# Side-chain substitutions in a minibinder against an antitoxin SocA-like Panacea domain

The target was an antitoxin SocA-like Panacea domain-containing protein from Bacteroidota.

Target sequence: MKSIDLGHIVTHFINQKGDTISHKKLHKLIYYVEAWNLVHLNIPIVDENFEAWVHGPVIPQLYQELKEFGFNDIKVVNDEFDTVDEEIEAIIRKNNLTTDQLDLIYSVLNKYGGLNSLELELLTHNEVPWIEARNGYAPHQPCNNIITKERMKEFYSAMN

Starting binder sequence: DDDDLSDDDEKRKFLRHVDRDLRRLRQELRARREGAPPTSLSKFYSAETVERLIRRYEGYKRQ

Modelled complex:
Amino acid sequence: MKSIDLGHIVTHFINQKGDTISHKKLHKLIYYVEAWNLVHLNIPIVDENFEAWVHGPVIPQLYQELKEFGFNDIKVVNDEFDTVDEEIEAIIRKNNLTTDQLDLIYSVLNKYGGLNSLELELLTHNEVPWIEARNGYAPHQPCNNIITKERMKEFYSAMN
Amino acid sequence: DDDDLSDDDEKRKFLRHVDRDLRRLRQELRARREGAPPTSLSKFYSAETVERLIRRYEGYKRQ
Repeated sequence: MKSIDLGHIVTHFINQKGDTISHKKLHKLIYYVEAWNLVHLNIPIVDENFEAWVHGPVIPQLYQELKEFGFNDIKVVNDEFDTVDEEIEAIIRKNNLTTDQLDLIYSVLNKYGGLNSLELELLTHNEVPWIEARNGYAPHQPCNNIITKERMKEFYSAMN
Repeated sequence: DDDDLSDDDEKRKFLRHVDRDLRRLRQELRARREGAPPTSLSKFYSAETVERLIRRYEGYKRQ
């Protein structure tokens, strides 16, 4: 599925708990959803690739799509639906999400969703997929090296 | 936005984030030493991991 569609699901989940979500936190939650989807379901759920940016994994296309909202709180961006629940149901149907895929998404969000963007950044900076993709770059230097989904699956599979 | 920053500007922005990260890490380590209830971060990182991250981020400031 497109990362923006998954972003709506993630944002809805966070909003249902009475919280808001930043663009930085959204990228990290999508990253962990993909990582654990690769581990437990053996296939990617996210179409795009992650790059090893200074502050953690980022999908460049999603970053551009989210620029329209600024860098504070993400709001529901689709006005086609009367309710957010109808929007989420349409995304589920559009992407043919299975019960197993949905259960995994919500399980990941329950595990990581209580962390703020700074804490999520700290997690990714201590993990091999991001660290290795940064190879050859100073800590402050931008890079567009891909965090490969193969390395994500390998690392997170070992994390029992 | 970050693609157009000079190296010095990128470094200053990065070091502000490093200071923020260090404050959070030091707060976490202090809280564990004082016997505070588990935080969201404590579910993921041991005190030894927090100490290692502090040393790494302190190293970034010396560059």

All structures and binding effects described here were computed from modelled interfaces, not measured.

## Round 1: Aspartate in place of Leu5

The binder's Leu5 lay in the N-terminal loop, with no lasting target contact. Following its replacement by aspartate, the complex was predicted to be about equally stable. Aspartate found no partner either, which probably explained the indifference. The starting design remained the incumbent, the best design so far.

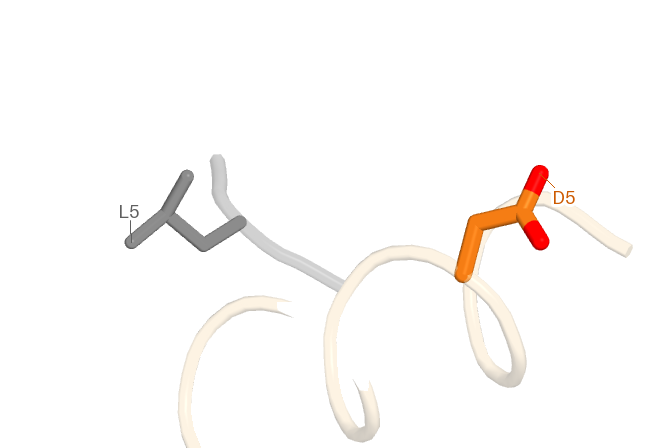
Aspartate (orange) in place of Leu5 (gray), with the old binder laid onto the new pose and no target residue (blue in other close-ups) near enough to draw. Here and below, any dashes link polar atoms that lie close in one sampled model; the discussion ignores those that don't recur across predictions.

## Round 2: Tyrosine in place of Gln63

Gln63, the binder's last residue, only grazed the target's Pro139. The takeaway for tyrosine here was that predicted binding held steady. The ring rested against the target's Ala138 and Pro139, but contacts from a flexible chain end may be worth little. The incumbent stayed.

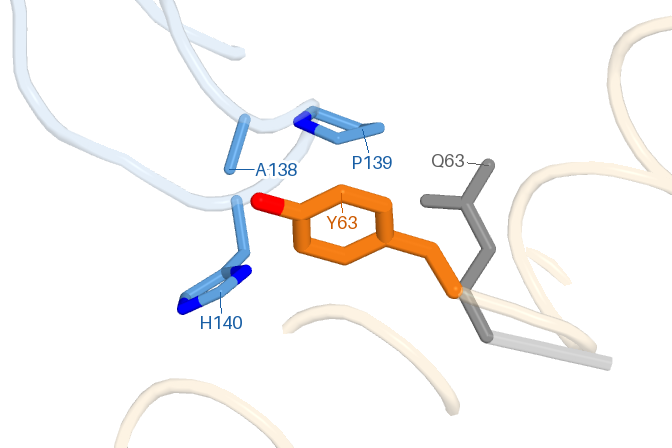
Tyrosine in place of Gln63, beside the target's Ala138, Pro139 and His140.

## Round 3: Histidine in place of Phe14, arginine in place of Tyr45 and Gln63

Phe14, in the binder's first helix, lay against the target's Val54, Pro139 and His140. The binder's loop residue Tyr45 hydrogen-bonded to the target backbone at Leu122 and Leu123 and touched Leu123 and Asn126, while its Gln63 skimmed the target's Pro139.

According to the prediction, these substitutions made the binder worse at holding the target, and they were dropped. The variant could not be placed reliably. Trading two aromatic rings for more polar groups plausibly cost nonpolar packing, though no single substitution could be blamed.

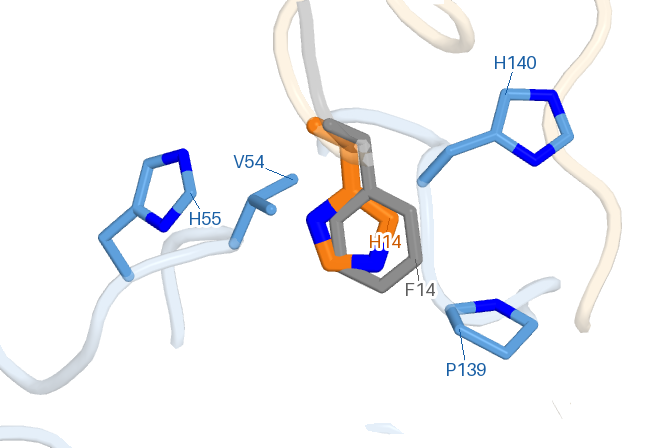
Histidine in place of Phe14, laid onto the incumbent's pose near the target's Val54, His55, Pro139 and His140.

## Round 4: Asparagine in place of Ser40

Ser40, in the binder's second helix, touched the target's Leu115. With asparagine there, the modelled complex was about as stable, so serine stayed. Asparagine kept that contact, reached the target's Gly114 and hydrogen-bonded to its backbone. The new bond may only have repaid the cost of displacing water.

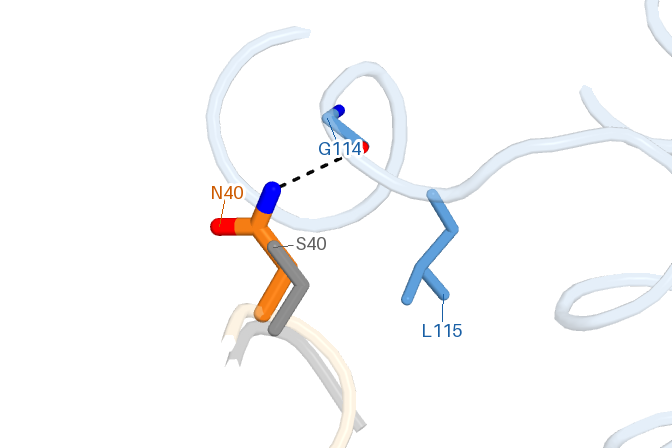
Asparagine in place of Ser40, beside the target's Gly114 and Leu115.

## Round 5: Asparagine in place of Leu41

Leu41, also in the second helix, lightly brushed the target's Leu115, Glu119, Leu122 and Leu123. With asparagine, predicted binding deteriorated, and the substitution was rejected. No dependable binding arrangement emerged. A polar amide probably suited this leucine-rich patch poorly, or supported the binder's helix less well.

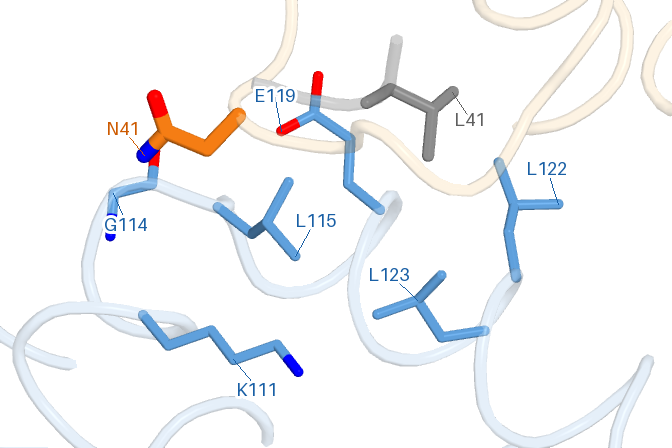
Asparagine in place of Leu41, laid onto the incumbent's pose near the target's Leu115, Glu119, Leu122 and Leu123.

## Round 6: Serine in place of Leu25

Leu25, in the binder's first helix, leaned on the target's Leu122. According to the prediction, serine left the binder worse at holding the target, so leucine stayed. The variant's placement was uncertain, but small, polar serine likely could not replace the hydrophobic contact between two leucines.

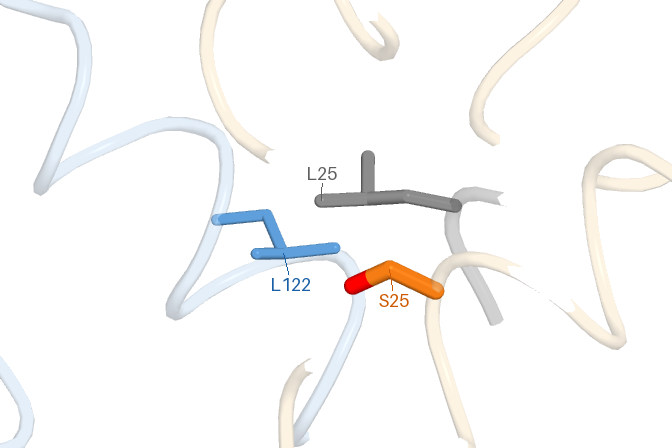
Serine in place of Leu25, beside the target's Leu122.

## Round 7: Glutamine in place of Leu41

The binder's Leu41, in light contact with the target's Glu119 and nearby leucines, was next changed to glutamine. Following this substitution, the complex was predicted to be less stable, and the incumbent stood. New contacts could not be assigned with confidence. Amides of two lengths had now fared worse, suggesting that polarity was the problem.

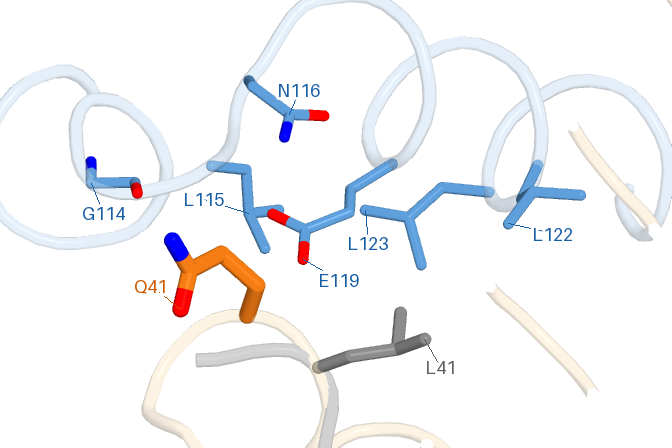
Glutamine in place of Leu41, laid onto the incumbent's pose near the target's Leu115, Glu119, Leu122 and Leu123.

## Round 8: Lysine in place of Arg52

Arg52, in the binder's third helix, hydrogen-bonded to the target's Asn126. The takeaway for lysine was that computed binding held steady. Lysine made no persistent target contact, so the bond apparently contributed little. The incumbent kept its arginine.

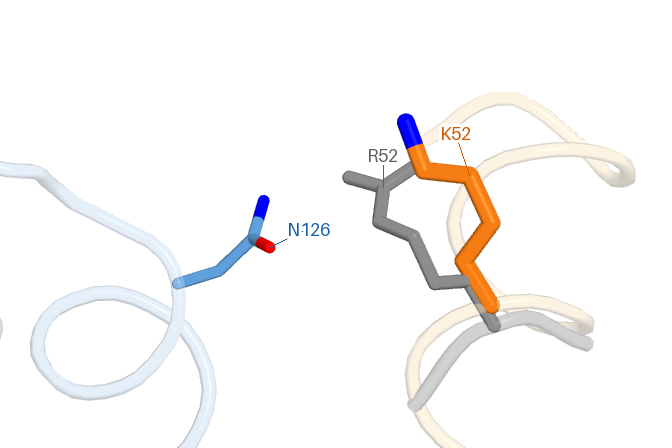
Lysine in place of Arg52, near the target's Asn126.

## Round 9: Leucine in place of Asp7, phenylalanine in place of Lys11 and Tyr57

In the binder's first helix, Asp7 hydrogen-bonded to the target's His140, and Lys11 lay against the same residue. Tyr57, in the third helix, touched the target's Leu122 and hydrogen-bonded to its His125.

The prediction rated this variant worse at holding the target, and it was set aside. It yielded no trustworthy arrangement. Lost hydrogen bonds or crowding around the target's His140 could have been responsible, but this round could not separate the substitutions.

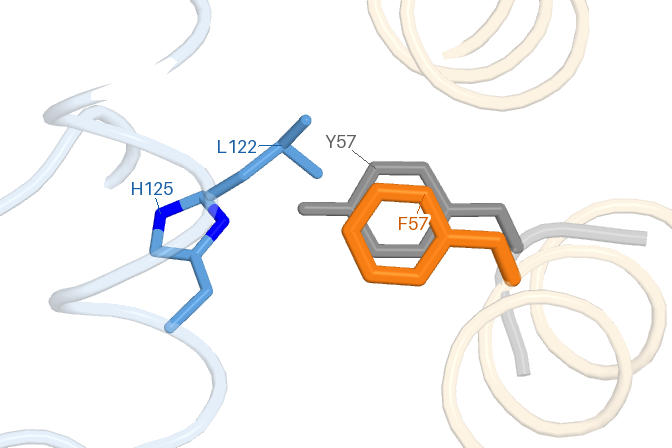
Phenylalanine in place of Tyr57, beside the target's Leu122 and His125.

## Round 10: Phenylalanine in place of Arg20, glutamate in place of Ser40, methionine in place of Leu53

Each binder helix received a substitution. Arg20 had rested on the target's Leu118, Ser40 on its Leu115 and Leu53 on its Asn126. Following these changes, the complex was predicted to be far more stable, and the variant became the incumbent.

Phe20 only grazed the target's Leu118, Glu40 lay against its Gly114, and Met53 spanned its Leu122 and Asn126. The binder's Arg24 and Leu41 also gained packing against the target's Glu119 and Leu115, respectively. Flexible methionine may have fitted the target helix more closely, or the whole interface may have settled better, but the credit belonged to the three together.

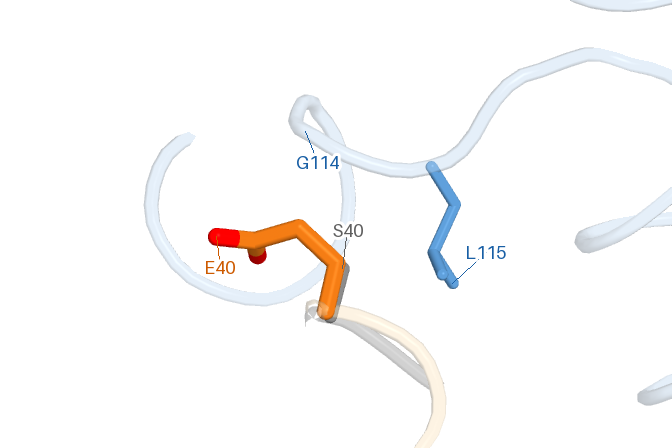
Glutamate in place of Ser40, beside the target's Gly114 and Leu115.

## Round 11: Methionine in place of Phe44

Phe44, in the binder's second helix, nestled among the target's Lys111, Tyr112, Leu115 and Leu123. With methionine, predicted binding deteriorated sharply, so phenylalanine stayed. The variant had no well-defined position on the target. Hydrophobicity alone seemed insufficient here, where a broad, rigid ring could fill space that a slender chain could not.

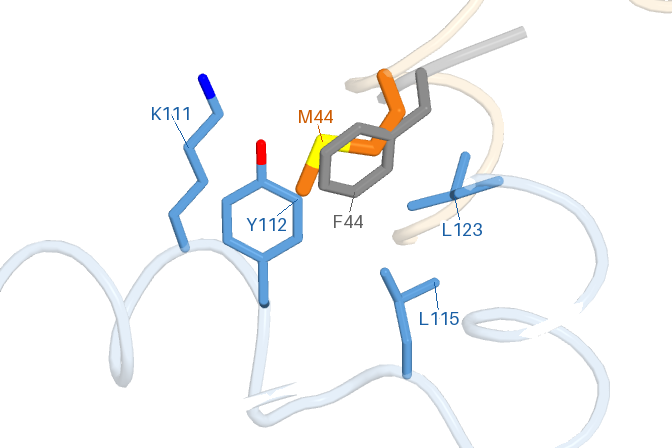
Methionine in place of Phe44, among the target's Lys111, Tyr112, Leu115 and Leu123.

## Round 12: Leucine in place of Thr49

Thr49, in the binder's third helix, made only glancing contact with the target's Asn126. According to the prediction, leucine made the binder far worse at holding the target, and it was rejected.

Leucine's own contact was just as faint, but others shifted. The binder's Leu41 and Tyr45 lost their packing against the target's Leu115 and Asn126, respectively. Meanwhile its Phe20 settled onto the target's Leu118, and Tyr45 gained a hydrogen bond to the target backbone at Leu123. The larger side chain may have nudged the interface, though these mixed changes did not explain so large a loss.

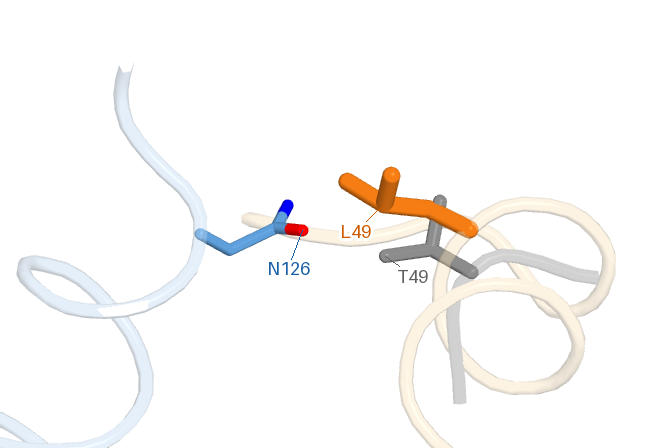
Leucine in place of Thr49, near the target's Asn126.

## Round 13: Arginine in place of Glu10

Glu10, in the binder's first helix, lay against the target's Pro142. Following the change to arginine, the modelled complex was more stable, and this design became the incumbent. Arginine kept the proline contact, and the binder's Tyr45 gained a hydrogen bond to the target backbone at Leu123. Reversing the charge may have helped the binder's very acidic N-terminal region, but the local contacts offered no clear reason.

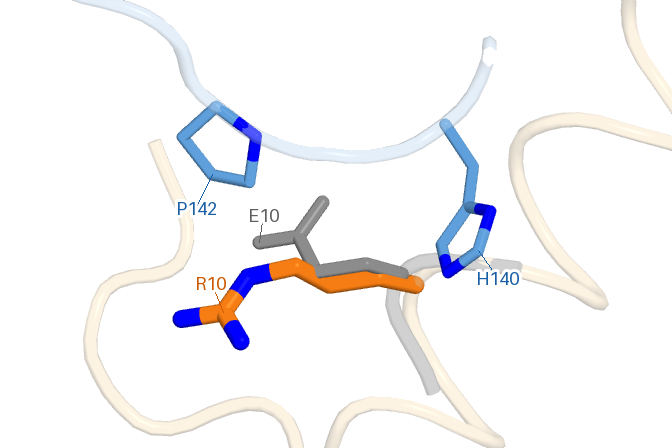
Arginine in place of Glu10, beside the target's His140 and Pro142.

## Round 14: Phenylalanine in place of Tyr57

The binder's Tyr57, which touched the target's Leu122 and hydrogen-bonded to its His125, was now changed alone. The takeaway was that predicted binding held steady, and the incumbent stayed. Phenylalanine kept the packing without the bond, so the hydroxyl appeared dispensable. This pointed toward the substitutions at binder positions 7 and 11 as the trouble in round 9, although the surrounding design had since changed.

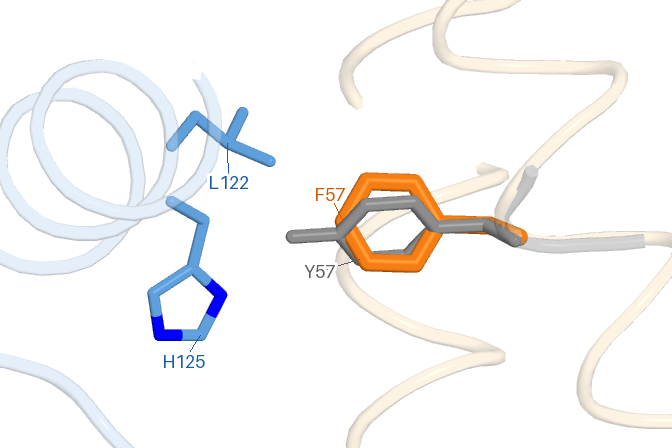
Phenylalanine in place of Tyr57, next to the target's Leu122 and His125.

## Round 15: Tyrosine in place of Leu25

The binder's Leu25 still rested on the target's Leu122. According to the prediction, tyrosine made the binder far worse at holding the target, and it was discarded. The modelled arrangement was too uncertain to interpret. Since small serine and bulky tyrosine both fared worse, this position probably needed a medium-sized, nonpolar side chain.

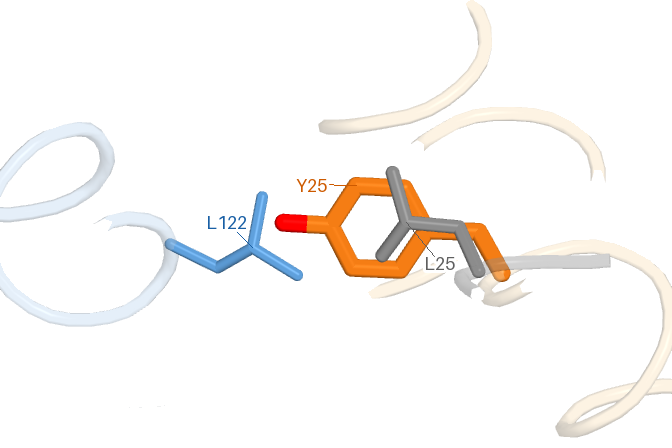
Tyrosine in place of Leu25, beside the target's Leu122.

## Round 16: Leucine in place of Tyr45

From its binder loop, Tyr45 hydrogen-bonded to the target backbone at Leu122 and Leu123 and pressed against Leu123 and Asn126. Following its replacement by leucine, the complex was predicted to be more stable, giving a new incumbent. Leucine retained only the packing against the target's Leu123. A compact hydrophobic group may have fitted there without the cost of stripping water from a hydroxyl.

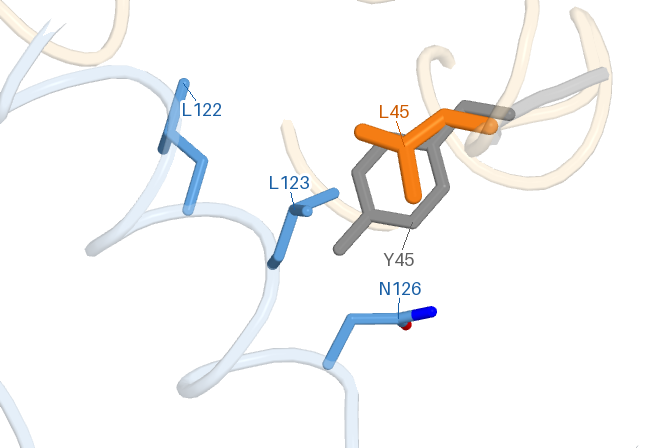
Leucine in place of Tyr45, beside the target's Leu122, Leu123 and Asn126.

## Round 17: Lysine in place of Arg56

Arg56, in the binder's third helix, hydrogen-bonded to the backbone of the target's His125. With lysine, computed binding held steady, so arginine stayed. Lysine made the same bond, suggesting that either long, positively charged donor could serve.

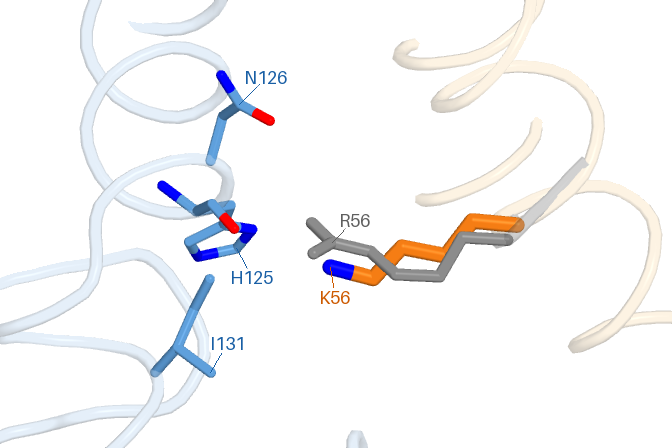
Lysine in place of Arg56, near the target's His125, Asn126 and Ile131.

## Round 18: Serine in place of Thr39

Thr39 sat in a binder loop without sustained target contact. According to the prediction, serine made the binder no better or worse at holding the target. It formed no lasting contact either, so the missing methyl group likely mattered little. The incumbent stood.

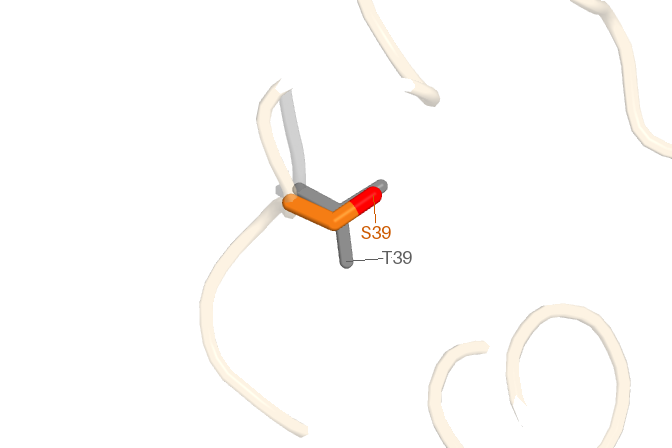
Serine in place of Thr39, with no target residue near enough to draw.

## Round 19: Proline in place of Glu40

In the incumbent, Glu40 only skimmed the target's Gly114 and Leu115. Following the change to proline, the modelled complex was about equally stable, and glutamate stayed. Proline lay against the target's Leu115 and was probably tolerated because it began the second helix, where its ring would disturb little.

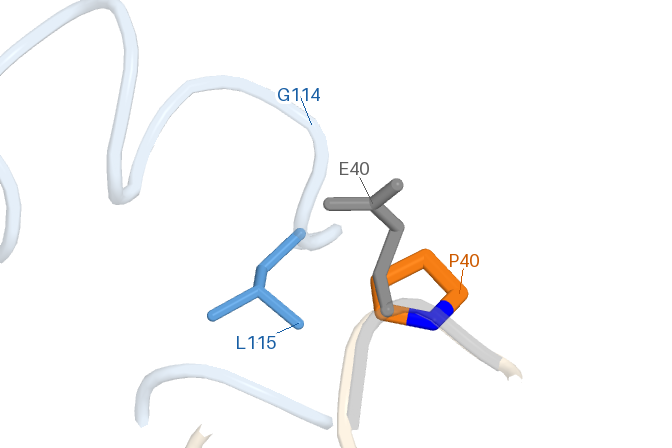
Proline in place of Glu40, beside the target's Gly114 and Leu115.

## The resulting design

The best design was the incumbent from round 16, predicted to bind far better than the starting sequence through a confidently modelled interface. It carried arginine in place of Glu10, phenylalanine in place of Arg20, glutamate in place of Ser40, leucine in place of Tyr45 and methionine in place of Leu53.

Final binder sequence: DDDDLSDDDRKRKFLRHVDFDLRRLRQELRARREGAPPTELSKFLSAETVERMIRRYEGYKRQ

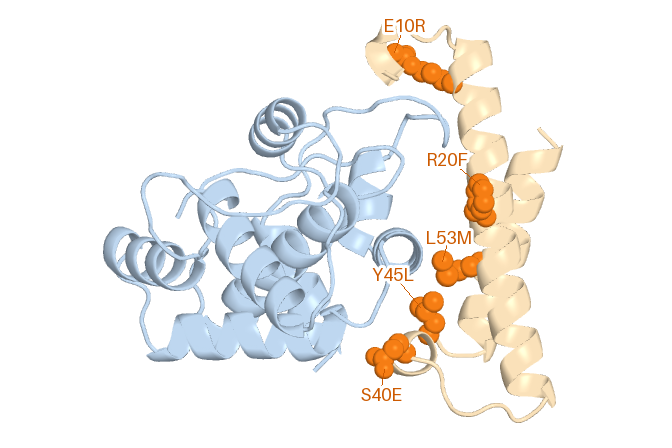
The whole final complex, with the target pale blue, the binder pale orange and side chains that differ from the start as orange spheres.

## What this target wants from a binder

The predictions favored well-fitted nonpolar side chains against the target's Leu115, Leu122 and Leu123. On the binder, that meant an aromatic ring at position 44 and leucines at 25, 41 and 45. They also favored the binder's Phe20, Glu40 and Met53 as a set, although position 40 accepted varied side chains. Facing the target loop from Pro139 to Pro142, the binder did better with arginine than glutamate at position 10. Its Asp7, Lys11 and Phe14 seemed worth keeping, though they were changed only in combinations.

Individual hydrogen bonds appeared to matter less, since those from binder positions 45, 52 and 57 could be lost without a predicted penalty. The binder substitutions to avoid, according to the predictions, were polar amides at 41, serine or tyrosine at 25, methionine at 44 and leucine at 49.